# Fitting a minibinder to an Enterococcus EIIA domain

A phenylalanine sits in a loop of our target, offering its ring to a binding partner. The target is a PTS EIIA type-2 domain-containing protein from Enterococcus, and the partner is a helical minibinder of 67 residues.

The target sequence: MFFDHQIVLLEKDSKTKEEAFRLLADELIKTHCVNDQFYQNIVQREETFPTGLKINGIGVAIPHTDSKFVLRSQVAFMSLASPLSFIEMGSQEKKIDVSLLFMLALKEPHEQLGMLQNLISMFQTPGVLEALSSVTTKEAYLSIIEKNGLQ

The starting binder: MSRIRFLLRAYAEILEAAESGSGDYDPFERFVDREARGFSRPDRRELERIARVFLRQVKEAARRRRQ

Modelled complex:
Amino acid sequence: MFFDHQIVLLEKDSKTKEEAFRLLADELIKTHCVNDQFYQNIVQREETFPTGLKINGIGVAIPHTDSKFVLRSQVAFMSLASPLSFIEMGSQEKKIDVSLLFMLALKEPHEQLGMLQNLISMFQTPGVLEALSSVTTKEAYLSIIEKNGLQ
Amino acid sequence: MSRIRFLLRAYAEILEAAESGSGDYDPFERFVDREARGFSRPDRRELERIARVFLRQVKEAARRRRQ
């Protein structure tokens, strides 16, 4: 189960990537999904291997790090009231505005490809990223996740 | 395969190879060679360029760990 701790932060007004990452990582730490080294490794991993994606005009990031920092698998979601600048995946310098973050804590290395494939299938489903950008409740978020076959 | 699906698969493949510590990136390069051929020439060129960026990033990260 990847969504059973219901880590959903909506319409956050974070001023930097690192602030947004801190909020998400703190929720994962509080629920015992990750250890206390997870945050700093998320920051370093994003700097080295950027995760920003622009899909249908909406910017999404999928920050994650090594499975050795993960105690149980979980996905933490944040929507941003104002976009944050991320480097586009596969680029060294191209910036995109990101408004949705999916922070991935994946305990097993073999889970990574499957989760990424499931997330991209959902991101490419017409209307889904737009709906995720507009949710104002945890329940609305979780309903979208369930309808798209994620658990 | 769509462009974005290729990108995410390539990203996952290179990170898995990096986490293994093997230093063997041939499976990644073969994946890129095989799958990029299904794209138009401009898209293929861009996807191959991005794959080289991934490879450079992972090799640089591995070098820093040894320091």

All structures and binding effects here, however believable, are computed rather than measured. The binder meets the target with helices 1 and 3. Each round makes substitutions in the working design, meaning the best binder so far.

## 1. Ala12 to Leu and Ile50 to Leu

Ala12 in helix 1 touches target Leu113, and Ile50 in helix 3 rests on target Gly90. Where does the double leucine variant land relative to the working design? Below it, in the prediction. No reliable bound structure emerges, so neither substitution can be singled out.

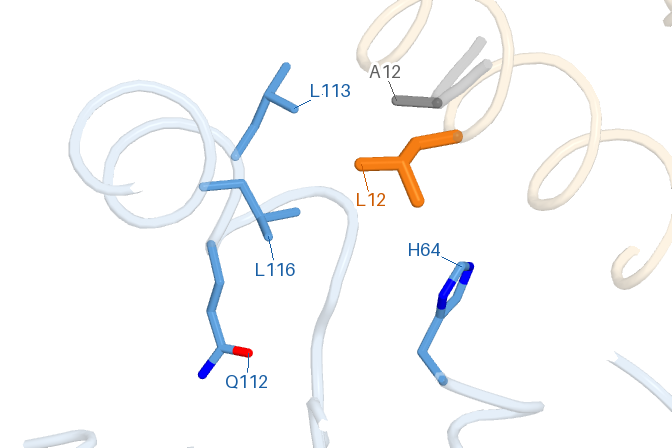
Ala12 to Leu near target Leu113 and Leu116, with the old side chain gray, the new one orange and target residues blue. In every panel, a dashed line is a polar contact in that particular model; the text follows the consensus of the predictions, so the two can differ.

## 2. Ile50 to Asp

Ile50 lies against target Gly90. Would aspartate here make binding weaker or stronger? Much weaker, the model predicts, and it cannot place the binder with confidence. A charge probably pays heavily for shedding water beside a glycine, which offers no countercharge.

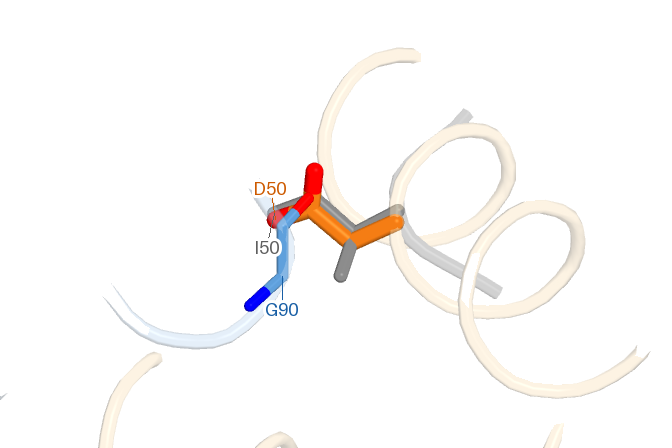
Ile50 to Asp beside target Gly90.

## 3. Leu7 to Phe

Leu7 in helix 1 leans on target Met89. What happens with phenylalanine in its place? Predicted binding deteriorates sharply. The bound arrangement is uncertain, but the rigid ring may be too bulky for this spot.

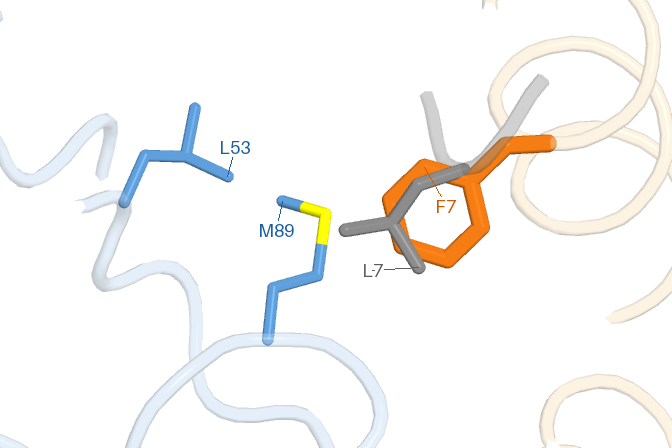
Leu7 to Phe near target Leu53 and Met89.

## 4. Leu7 to Val

Does valine at position 7, where leucine meets target Met89, improve the fit? Yes, computed binding improves. Val7 keeps that contact, suggesting that a compact hydrophobic group sits more comfortably against the methionine. It joins the working design.

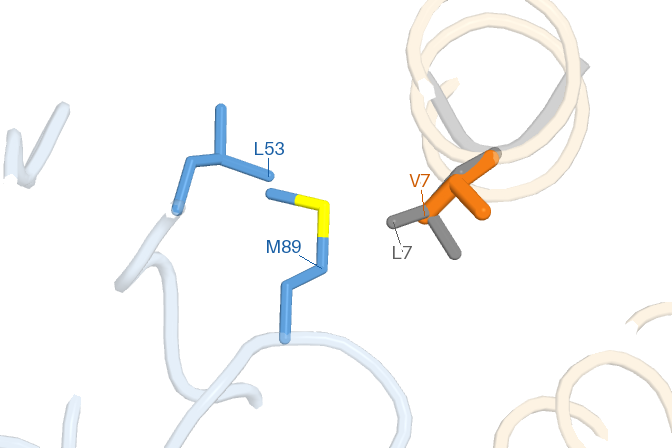
Leu7 to Val near target Leu53 and Met89.

## 5. Leu15 to Phe

Leu15 in helix 1 touches target Phe49. Is there any penalty for phenylalanine? Yes, a penalty is predicted. The ring leaves Phe49 for target Arg45, His64, Thr65 and Gln112, while binder Arg9 gains contact with target Gln117. These polar neighbors may be a poor exchange for a hydrophobic partner.

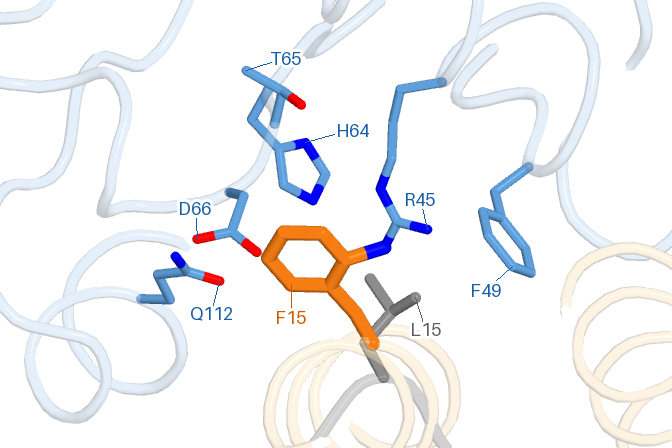
Leu15 to Phe among target Arg45, Phe49, His64 and Gln112.

## 6. Tyr11 to Ile

Tyr11 in helix 1 nestles among target Phe49, His64 and Met89, and hydrogen-bonds to the Phe49 backbone. Where does the isoleucine variant land? Far below the working design in predicted binding. It has no dependable pose, plausibly because isoleucine supplies neither the broad ring nor the hydroxyl.

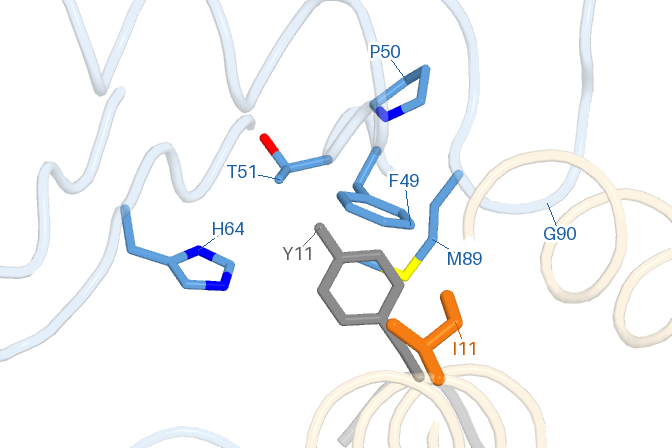
Tyr11 to Ile, overlaid on the earlier design's pose, near target Phe49, His64 and Met89.

## 7. Ile4 to Leu and Phe54 to Ile

Ile4 in helix 1 contacts target Leu53, Ile55, Ile120 and Gln124, while Phe54 in helix 3 covers target Met89 and Gly90. Would this variant bind more weakly or more strongly? Far more weakly, by the calculation, with no clear docking position. Both replacements are hydrophobic, so shape probably matters at one or both sites.

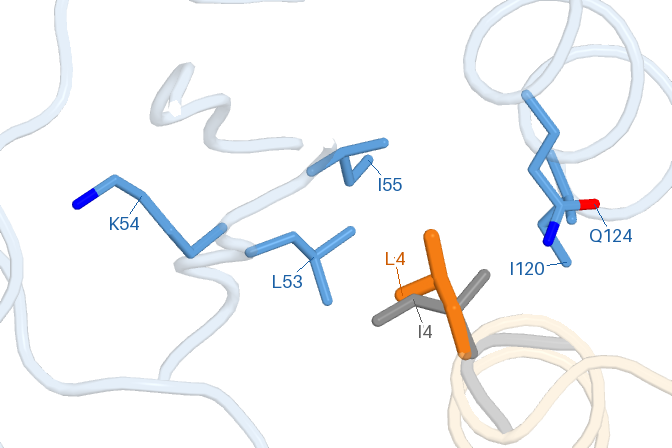
Ile4 to Leu near target Leu53, Ile55 and Ile120.

## 8. Ile4 to Arg and Phe54 to Tyr

Ile4 faces the patch around target Ile120, and Phe54 meets target Met89 and Gly90. What happens when they become arginine and tyrosine? Modelled binding falls steeply, and the pose is unresolved. A charge on that oily patch is a plausible cause, though the pair does not isolate it.

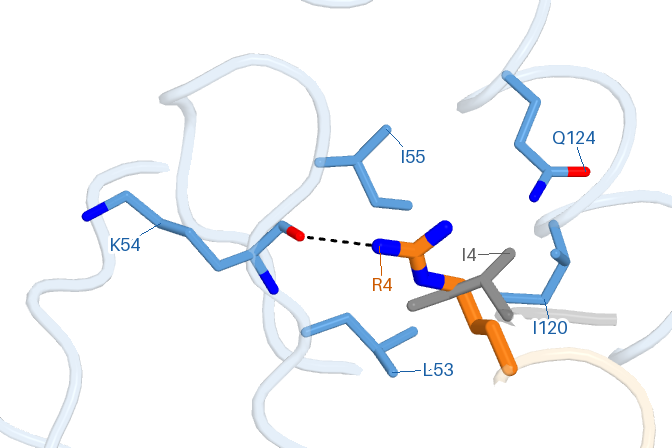
Ile4 to Arg near target Leu53, Ile55 and Ile120.

## 9. Val58 to Ile

Val58 in helix 3 sits against target Phe49. Does isoleucine improve complementarity? No, predicted binding worsens. Ile58 still touches Phe49, and binder Arg9 picks up target Gln117. The extra carbon may crowd the target's ring.

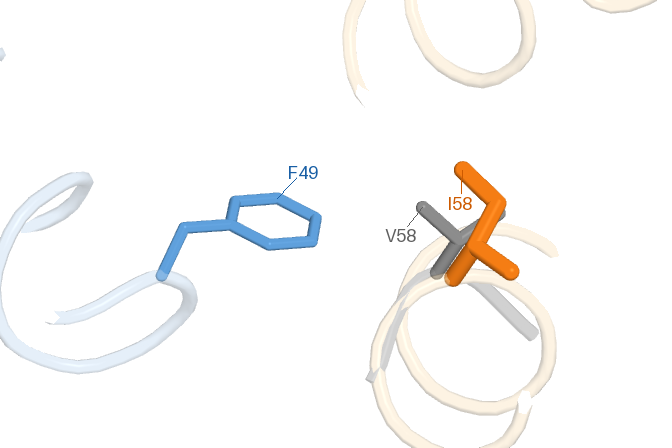
Val58 to Ile beside target Phe49.

## 10. Ile4 to Met

Ile4 touches target Leu53, Ile55, Ile120 and Gln124. Any penalty from methionine? None is predicted, and no bonus either. Met4 keeps the same partners, and binder Arg9 settles against target Leu113. A flexible hydrophobic chain seems to serve equally well, and the working design keeps Ile4.

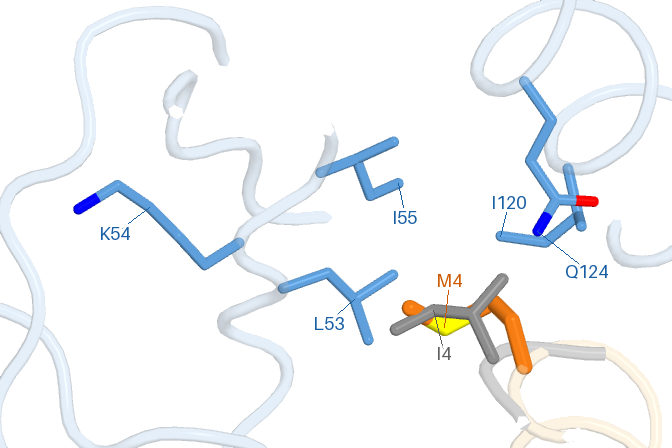
Ile4 to Met near target Leu53, Ile55, Ile120 and Gln124.

## 11. Gln57 to Glu

Gln57 in helix 3 lies on target Phe49. Where does the glutamate variant land? Far below the working design, according to the model, and without a trustworthy pose. Since the shape hardly changes, the likely trouble is the negative charge or the loss of the amide's hydrogen-bond donor.

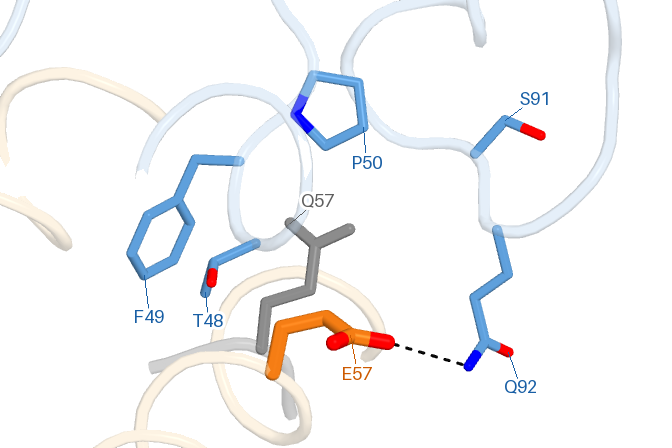
Gln57 to Glu near target Phe49, Ser91 and Gln92.

## 12. Arg9 to Leu

Arg9 in helix 1 only grazes target Leu113 and Gln117. Would leucine weaken or strengthen binding? It is expected to strengthen it. Leu9 makes steady contact with Gln117, perhaps because a shorter, uncharged chain settles more easily on this target helix. The substitution is carried forward.

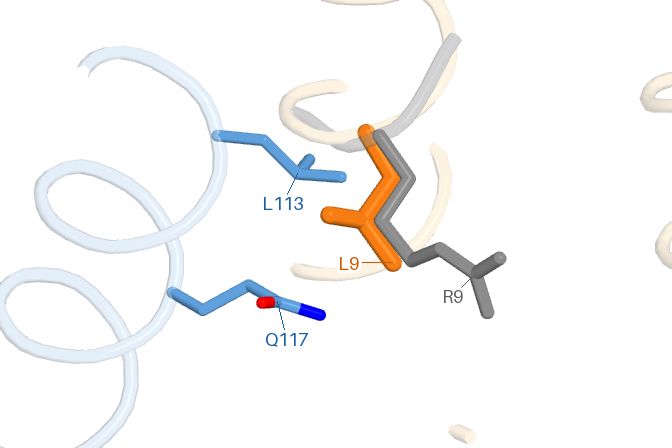
Arg9 to Leu beside target Leu113 and Gln117.

## 13. Tyr11 to Asp and Arg56 to Leu

Tyr11 bonds to the target's Phe49 backbone and touches Phe49, Thr51, His64 and Met89. Arg56 in helix 3 hydrogen-bonds to target Gln92. What happens when both change? Predicted binding deteriorates greatly.

Asp11 forms a salt bridge with target Arg45, bonds to His64 and still touches Met89, but loses Phe49. Leu56 scarcely reaches target Gln92. Elsewhere, binder Arg3 gains a salt bridge to target Glu88, while binder Ser2 and Arg5 lose hydrogen bonds. The new polar contacts apparently cannot repay the combined losses.

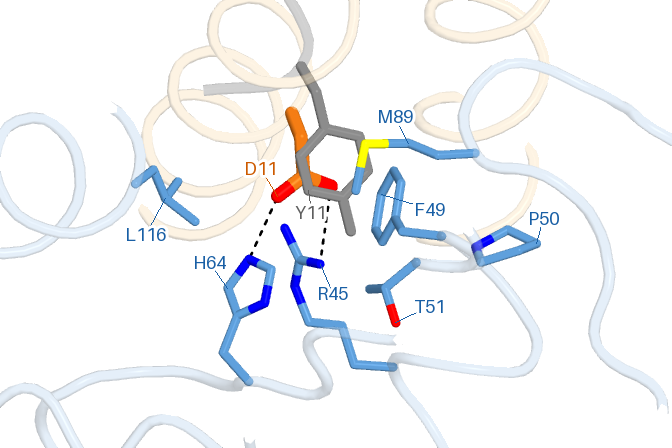
Tyr11 to Asp among target Arg45, Phe49, His64 and Met89.

## 14. Leu8 to Met

Leu8 in helix 1 contacts target Met89, Leu116 and Ile120. Does methionine fit better? No, computed binding is about unchanged. Met8 trades target Met89 for Leu53, seemingly an even hydrophobic exchange. Leu8 stays.

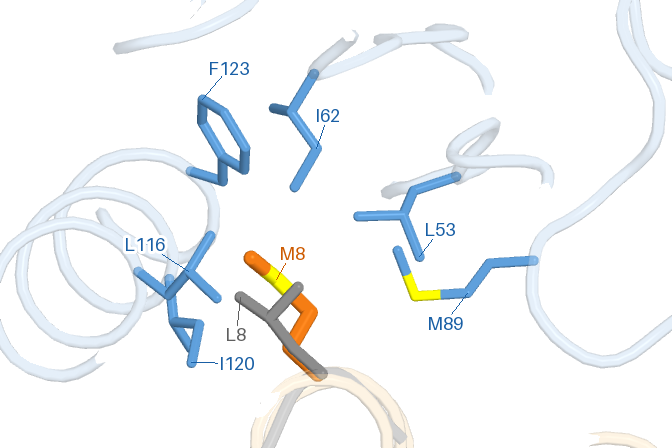
Leu8 to Met among target Leu53, Met89, Leu116 and Ile120.

## 15. Phe54 to Tyr and Ala61 to Leu

Phe54 covers target Met89 and Gly90, and Ala61, further along helix 3, touches target Phe49. Any penalty from this pair? Yes, the model predicts one.

Tyr54 bonds to the target's Gly90 backbone and swaps Met89 for Phe49, which Leu61 also touches. Binder Tyr11 loses its hydrogen bond, binder Val53 leaves target Gly90, and binder Glu19 shifts from target Arg45 to Asp66 and Ser67. Added bulk from either substitution may nudge the binder out of position.

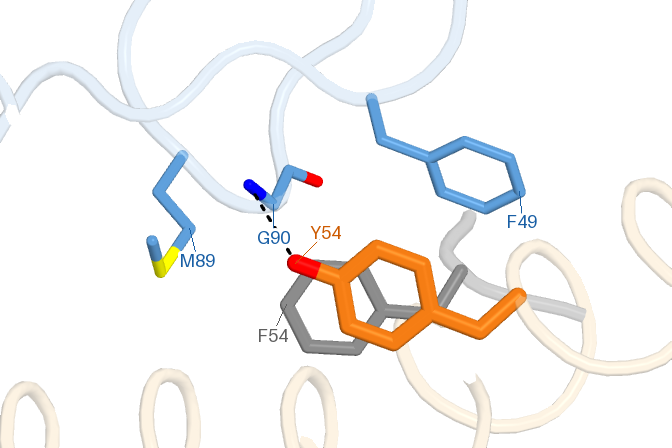
Phe54 to Tyr near target Phe49, Met89 and Gly90.

## 16. Leu8 to Val and Tyr11 to Ile

Leu8 meets target Met89, Leu116 and Ile120, while Tyr11 spans target Phe49, Thr51, His64 and Met89. Where does this variant land? Its predicted binding is far below the working design's, with no settled pose. Ile11 alone is very costly in round 6, so the effect of Val8 remains unknown.

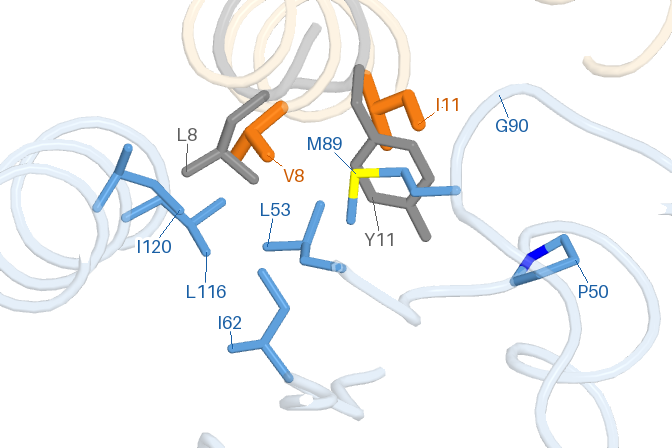
Leu8 to Val and Tyr11 to Ile near target Met89, Leu116 and Ile120.

## 17. Tyr11 to Phe

Tyr11 hydrogen-bonds to the target's Phe49 backbone. Would phenylalanine bind more weakly or more strongly? More weakly, the prediction says. The ring still touches target Phe49, Thr51, His64 and Met89, and binder Leu15 also reaches His64, but the hydrogen bond is gone. The loss is milder than with isoleucine, suggesting that ring and hydroxyl both contribute.

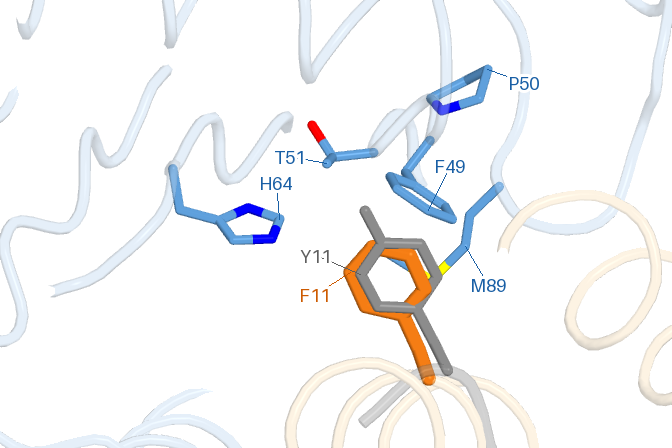
Tyr11 to Phe among target Phe49, Thr51, His64 and Met89.

## 18. Glu19 to Asp and Val58 to Ala

Glu19 in helix 1 forms a salt bridge with target Arg45, close to the like charge of target Asp66. Val58 touches target Phe49. What happens when both are shortened? Modelled binding improves, and both substitutions enter the working design.

Asp19 and Ala58 keep the same neighbors, while binder Leu15 gains target Arg45 and His64. Shorter chains may let the helices sit closer, which would agree with round 9, but neither substitution can take the credit alone.

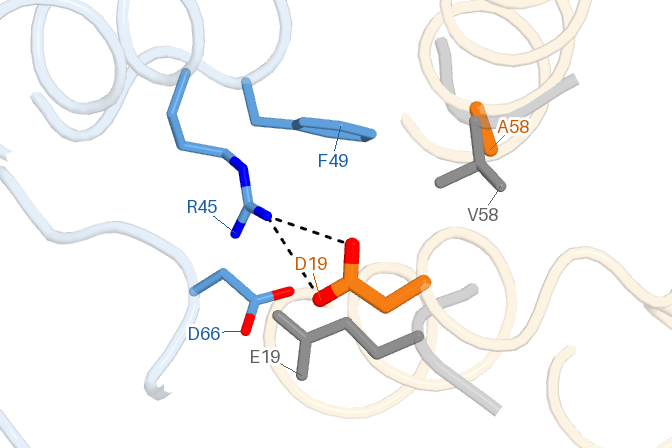
Glu19 to Asp and Val58 to Ala with target Arg45, Phe49 and Asp66.

## 19. Ile14 to Thr

Ile14 in helix 1 has no lasting contact with the target. Does threonine improve complementarity? No, predicted binding becomes far worse. Thr14 has no steady target partner either, so contacts do not explain the result. The smaller, polar residue might disturb the binder's own packing.

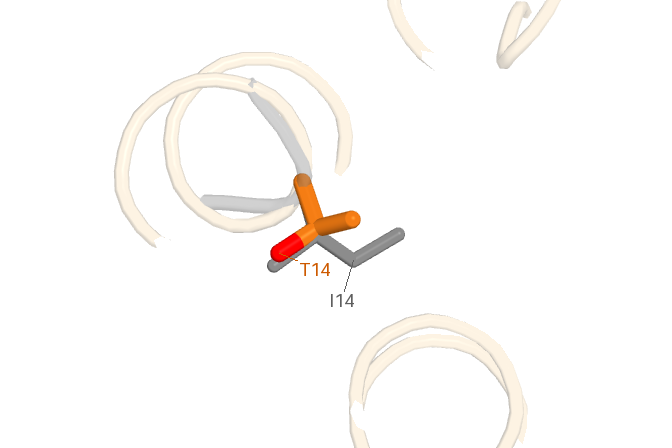
Ile14 to Thr, with no target residue near enough to draw.

## What this target wants

The best design is that of round 18, carrying Leu7 to Val, Arg9 to Leu, Glu19 to Asp and Val58 to Ala. It is predicted to bind far better than the start, with a confidently modelled interface.

Its sequence: MSRIRFVLLAYAEILEAADSGSGDYDPFERFVDREARGFSRPDRRELERIARVFLRQAKEAARRRRQ

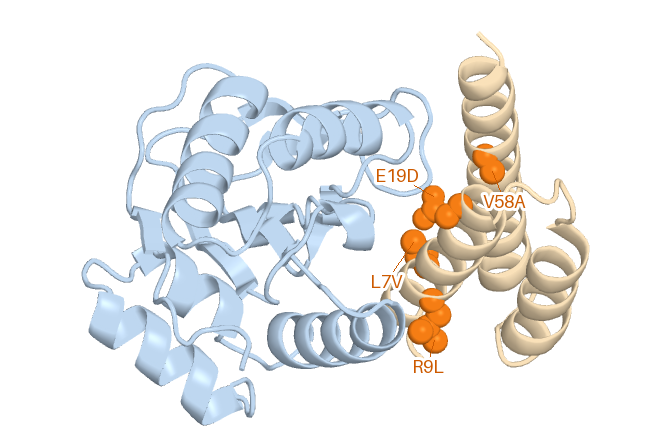
The final complex, with the target pale blue, the binder pale orange and side chains that differ from the start as orange spheres.

The predictions favor a largely hydrophobic grip around target Phe49 and Met89. On binder helix 1, that means tyrosine at 11 for its ring and hydrogen bond, compact valine at 7, and leucines at 9 and 15. Binder Ile4 and Leu8 cover the patch around target Ile120, and either can be methionine. Binder Asp19 pairs with target Arg45.

On helix 3, the favored design lays Ile50 and Phe54 against the target loop holding Gly90, and surrounds target Phe49 with neutral Gln57 and small Ala58 and Ala61, although neither alanine is tested alone.

The predictions argue against extra bulk at binder positions 7, 15 and 58, negative charge at 50 and 57, and replacing Tyr11. They also favor keeping Ile14, a reminder that a residue can matter without steadily touching the target.